Antibody substitutions against a heavy metal-associated domain

The target is a heavy metal-associated domain protein from Eubacteriales, with the sequence MKKIIKIDGMGCQHCVNRITEALSAIDGVEVLEVSLEDKSATVDVEESITDEILMEAIDEEGFEPIECFLA

The starting binder is an antibody Fv: VH: QVQLQESGPGLVAPSQSLSITCTVSGFLLAPSEINWVRQPPGKGLEWLGMIRFKSKTGYNSALKSRLSISKDNSKSQVFLKMNSLHTDDTARYYCARAEGHYLAYWGQGTTVTVSS VL: DIVLTQSPASLSASVGETVTITCRASGNVDGDLAWYQQKQGKSPQLLVYYASYLADGVPSRFSGSGSGTQYSLKINSLQPDDFGSYYCQHYYITPFTFGGGTKLEIK

The site takes in helical residues H14, C15, R18, E52, M55, E56 and D59 to E61, strand residues D8 and E64 to I66, and loop residues G9, G11, C12, G62 and F63. Target residues carry no prefix, while H: and L: mark the binder's heavy and light chains, each numbered sequentially. Nothing here is measured; structures and binding effects alike are computed. Each trial modifies the best design so far, the template.

Trial 1 combines H:S32F and L:D32Y, replacing a serine that hydrogen-bonds to E64 and an aspartate that salt-bridges R18. Introducing them greatly decreases predicted affinity. The complex cannot be placed reliably, so either aromatic could be responsible.

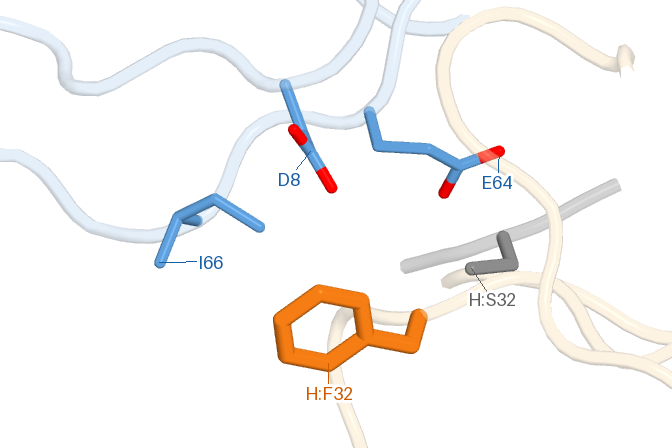
H:S32F near D8, E64 and I66, with the old side chain gray, the new one orange and target residues blue. Only one of the repeated predictions is pictured each time, with dashes for its possible hydrogen bonds; some don't hold up in repeat predictions, and the text doesn't count them.

Trial 2 makes H:G100R in CDR-H3, where the glycine shares a backbone hydrogen bond with G62. The variant is predicted to lose affinity. Its binding geometry is uncertain, but so close a backbone approach may leave no room for arginine.

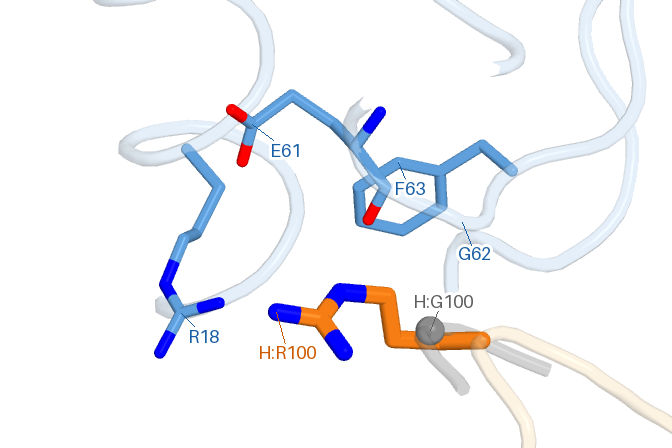
H:G100R near R18, E61, G62 and F63.

Trial 3 pairs H:P31R with H:A98K. The proline rests on E64 and P65, and the alanine grazes E64. The target should then be bound about as well as by the template, which stays. The arginine and lysine hydrogen-bond to the backbones of I66 and G62, respectively, but H:S32 and H:R97 lose their bonds to E64, so gains and losses may cancel.

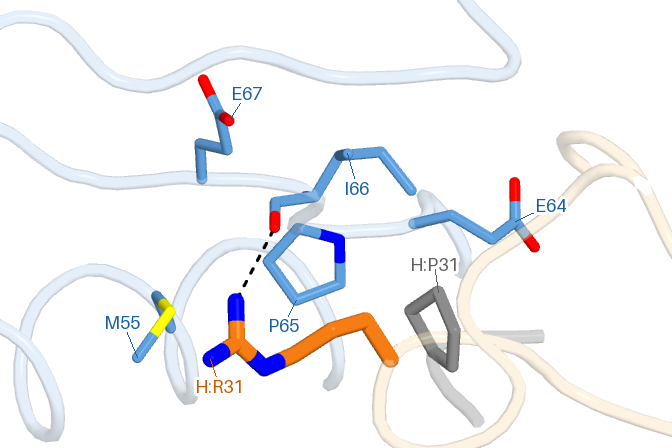
H:P31R near M55, E64, P65 and I66.

Trial 4 makes H:E33Q in CDR-H1, where the glutamate just brushes G62 and E64. Once it is introduced, the modelled interaction strengthens, and this becomes the template. The glutamine makes equally little contact, so the likely benefit is removing a negative charge beside an acidic surface.

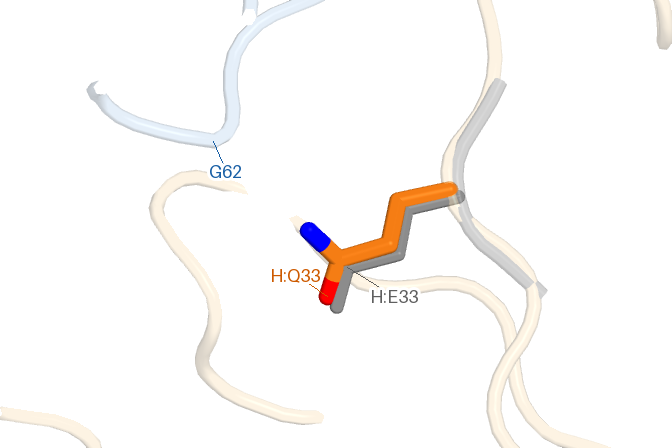
H:E33Q near G62.

Trial 5 makes H:F53H in CDR-H2, whose phenylalanine lies against M55, E56, D59 and P65. The variant is predicted to bind far less avidly than the template. Histidine keeps only D59 and P65, suggesting that a smaller, more polar ring covers this partly hydrophobic patch poorly.

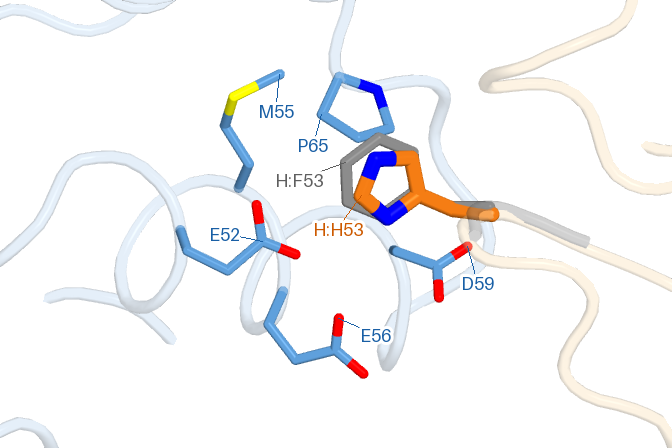
H:F53H near M55, E56, D59 and P65.

Trial 6 makes H:L28M, at a CDR-H1 leucine touching I66. For predicted binding this is inconsequential, and leucine stays. Methionine touches I66 too, apparently doing the same hydrophobic job.

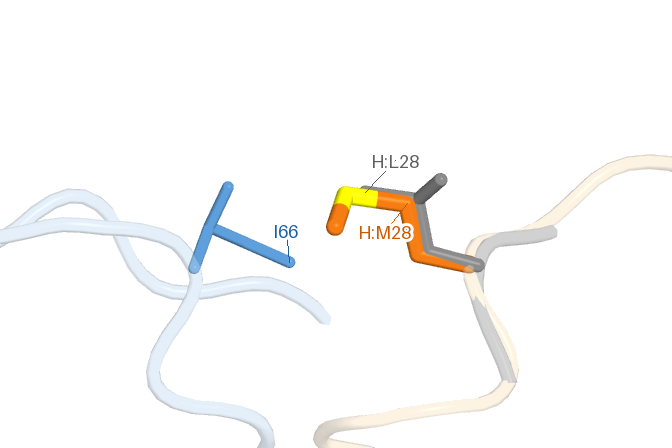
H:L28M near I66.

Trial 7 makes H:S32R, replacing the CDR-H1 serine bonded to E64. Introducing it decreases computed affinity. The arginine salt-bridges D8 and E64, but H:R97 loses those same partners and L:Y50 slips off R18. The new charge seems to displace an existing one instead of adding to it.

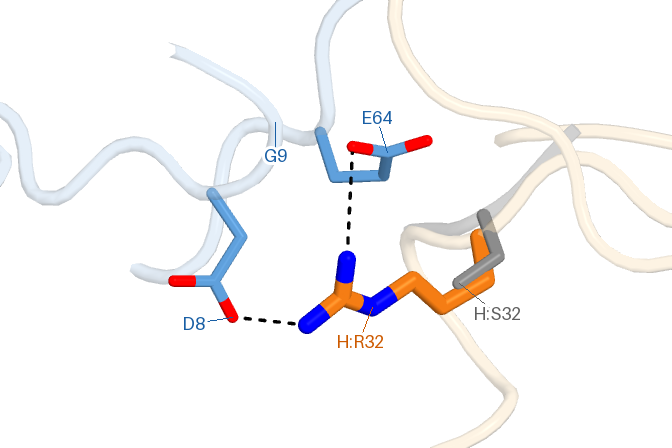
H:S32R near D8, G9 and E64.

Trial 8 repeats H:G100R, now alongside H:Q33, at the glycine bonded to the G62 backbone. The variant loses a great deal of predicted affinity. Again no dependable geometry emerges, as one might expect if the obstacle is steric.

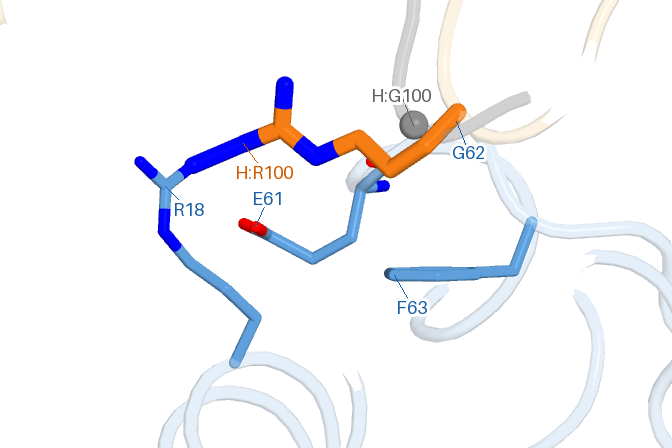
H:G100R near R18, E61, G62 and F63.

Trial 9 makes H:K56D, at a CDR-H2 lysine that salt-bridges D59 and E60. Following this substitution, the target is expected to be bound worse than by the template. The bridges vanish and the aspartate sits near E56, probably turning attraction into repulsion.

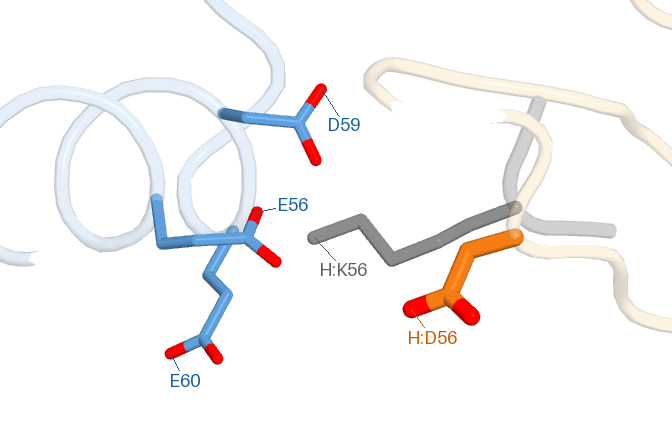
H:K56D near E56, D59 and E60.

Trial 10 makes H:G100I, putting a branched hydrocarbon where glycine meets the G62 backbone. With it in place, the modelled interaction weakens sharply. No convincing complex forms here either. Since charged and nonpolar replacements both fare badly, the loop probably needs glycine's small size or backbone freedom.

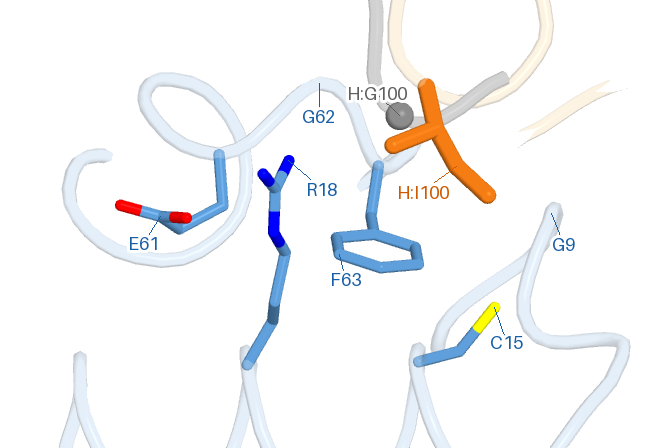
H:G100I near C15, R18, G62 and F63.

Trial 11 makes H:E99H, at the CDR-H3 glutamate lying against G9. The variant is predicted to bind far more avidly and becomes the template. Histidine also lies against G9, so the contacts do not explain the gain. Plausibly, removing a carboxylate relieves repulsion from D8 and E64.

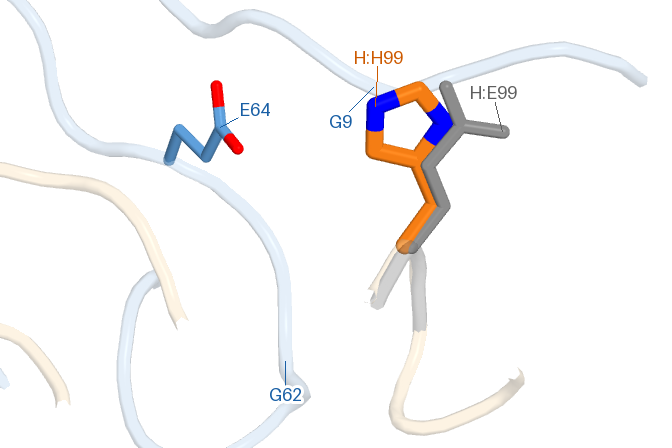
H:E99H near G9, G62 and E64.

Trial 12 combines H:A98N and H:H99K. The alanine skims G62 and E64, and the histidine covers G9. For predicted binding the pair is harmful. Yet lysine retains G9, asparagine hydrogen-bonds to the G62 backbone, and H:Q33 engages D59 and G62. These contacts offer no explanation, and neither substitution can be singled out.

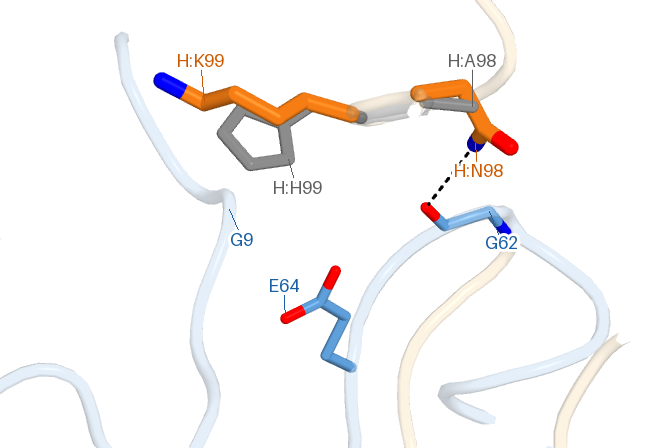
H:H99K and H:A98N near G9, G62 and E64.

Trial 13 pairs H:P31M with L:Y50T. The proline contacts E64, P65 and I66, and the CDR-L2 tyrosine contacts H14 and R18. Introducing both greatly decreases predicted affinity. Methionine gives up E64 and threonine gives up R18, so thinner packing at either position may be the cause.

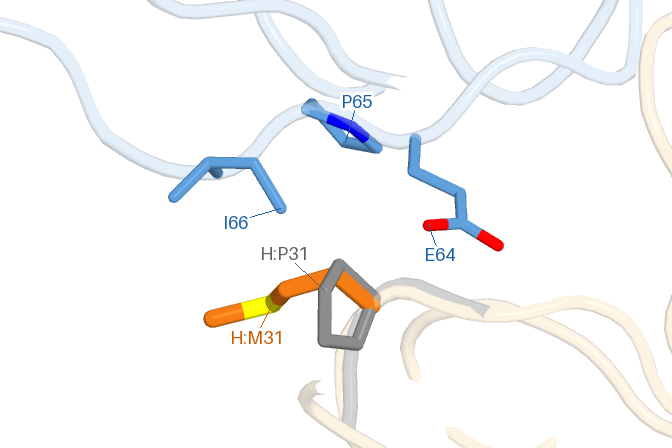
H:P31M near E64, P65 and I66.

Trial 14 combines H:S32A and H:A98S, replacing the serine bonded to E64 and the alanine that skims G62 and E64. The variant gains predicted affinity and becomes the template. Both new residues make little contact, and H:L28 leaves I66, but H:Q33 now hydrogen-bonds to D59 and rests on G62. The loops may settle more favorably, although those same H:Q33 contacts accompany a loss in trial 12. The credit belongs to the pair.

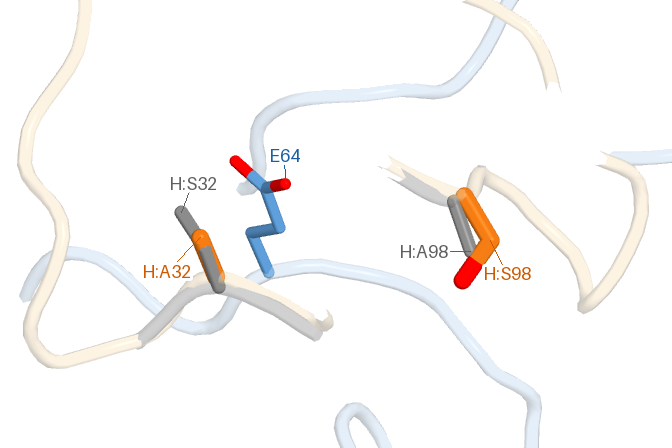
H:A98S and H:S32A near E64.

Trial 15 pairs L:D32E with L:Y53S. The aspartate salt-bridges R18, and the tyrosine leans on C12 and H14. Following these substitutions, the target is expected to be bound worse than by the template. Glutamate preserves the bridge while serine hardly reaches C12 and H14, making lost aromatic packing the likelier cause, though it is not isolated.

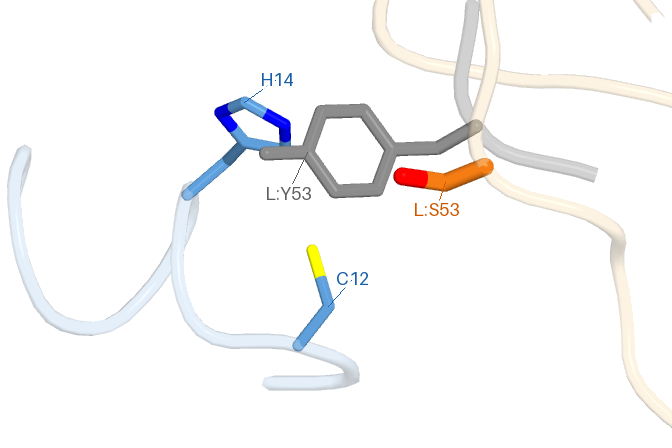
L:Y53S near C12 and H14.

Trial 16 makes H:P31V, at the proline over E64 and P65. Once it is introduced, the modelled interaction persists essentially unaltered, and proline stays. Valine also reaches I66, perhaps offsetting the contacts lost between H:F53 and P65 and between H:K56 and D59.

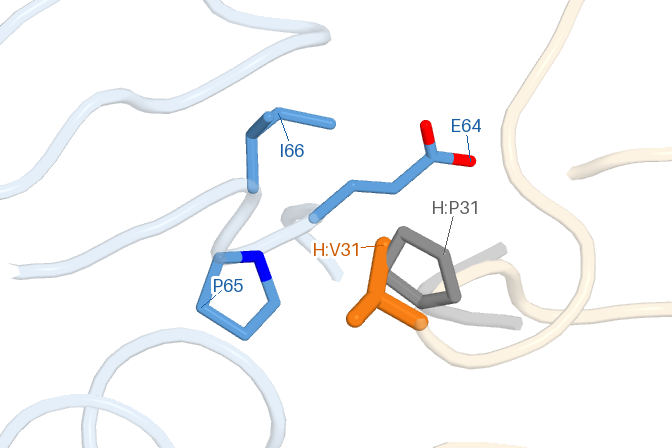
H:P31V near E64, P65 and I66.

Trial 17 combines H:F53Y and H:R97M. The phenylalanine covers M55, E56, D59 and P65, and the CDR-H3 arginine bridges D8 and E64. The variant is predicted to bind less avidly than the template. Tyrosine keeps the ring's contacts, whereas methionine merely rests on E64. The missing salt bridges are the natural suspect, though the added hydroxyl cannot be excluded.

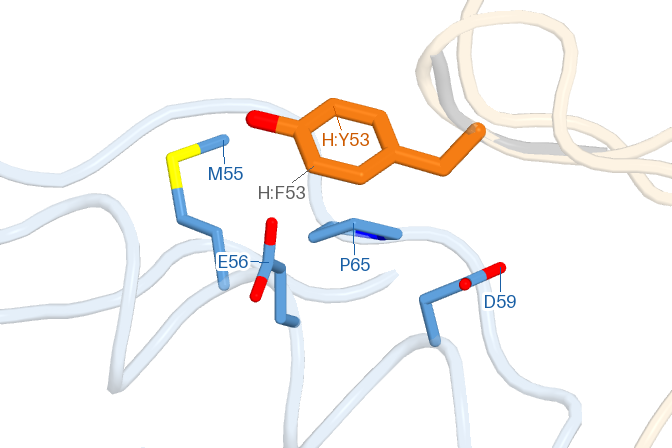
H:F53Y near M55, E56, D59 and P65.

Trial 18 makes H:Y102F, at a CDR-H3 tyrosine grazing G9 and C15. For computed binding it is inconsequential, and the template stands. Phenylalanine makes no lasting contact, suggesting that the hydroxyl contributes little.

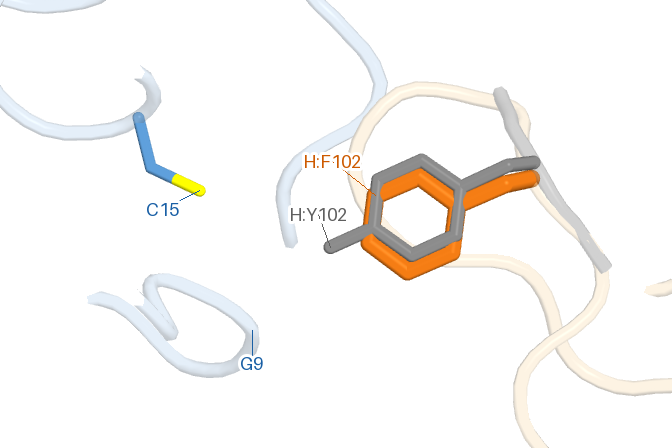
H:Y102F near G9 and C15.

The best design comes from trial 14, carries H:S32A, H:E33Q, H:A98S and H:E99H, and is predicted to bind far better than the start: VH: QVQLQESGPGLVAPSQSLSITCTVSGFLLAPAQINWVRQPPGKGLEWLGMIRFKSKTGYNSALKSRLSISKDNSKSQVFLKMNSLHTDDTARYYCARSHGHYLAYWGQGTTVTVSS VL: DIVLTQSPASLSASVGETVTITCRASGNVDGDLAWYQQKQGKSPQLLVYYASYLADGVPSRFSGSGSGTQYSLKINSLQPDDFGSYYCQHYYITPFTFGGGTKLEIK

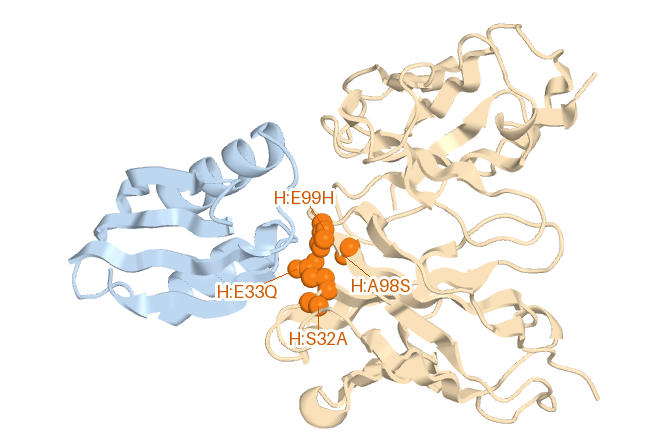
The final complex, with the target pale blue, the binder pale orange and the changed side chains as orange spheres.

The predictions favor a heavy chain that complements this acidic surface. H:R52, H:K54 and H:K56 supply positive charge to the helix bearing E52, D59 and E60, while H:R97 pairs with D8 and E64. The clearest gains come from replacing nearby glutamates, giving H:Q33 and H:H99, and the small H:A32 and H:S98 help as a pair. The basic R18 is instead matched by an acid, L:D32.

For shape, they favor glycine at H:100 against the G62 backbone, a hydrophobic aromatic ring at H:53 over M55 and P65, and proline or valine at H:31. On the light chain, tyrosines L:Y49, L:Y50 and L:Y53 cover C12 and H14. The things to avoid are carboxylates facing the acidic patches, bulk at H:32 or H:100, a small polar ring at H:53 and, on the weaker evidence of paired substitutions, shortening L:Y50 or L:Y53 or neutralizing H:R97.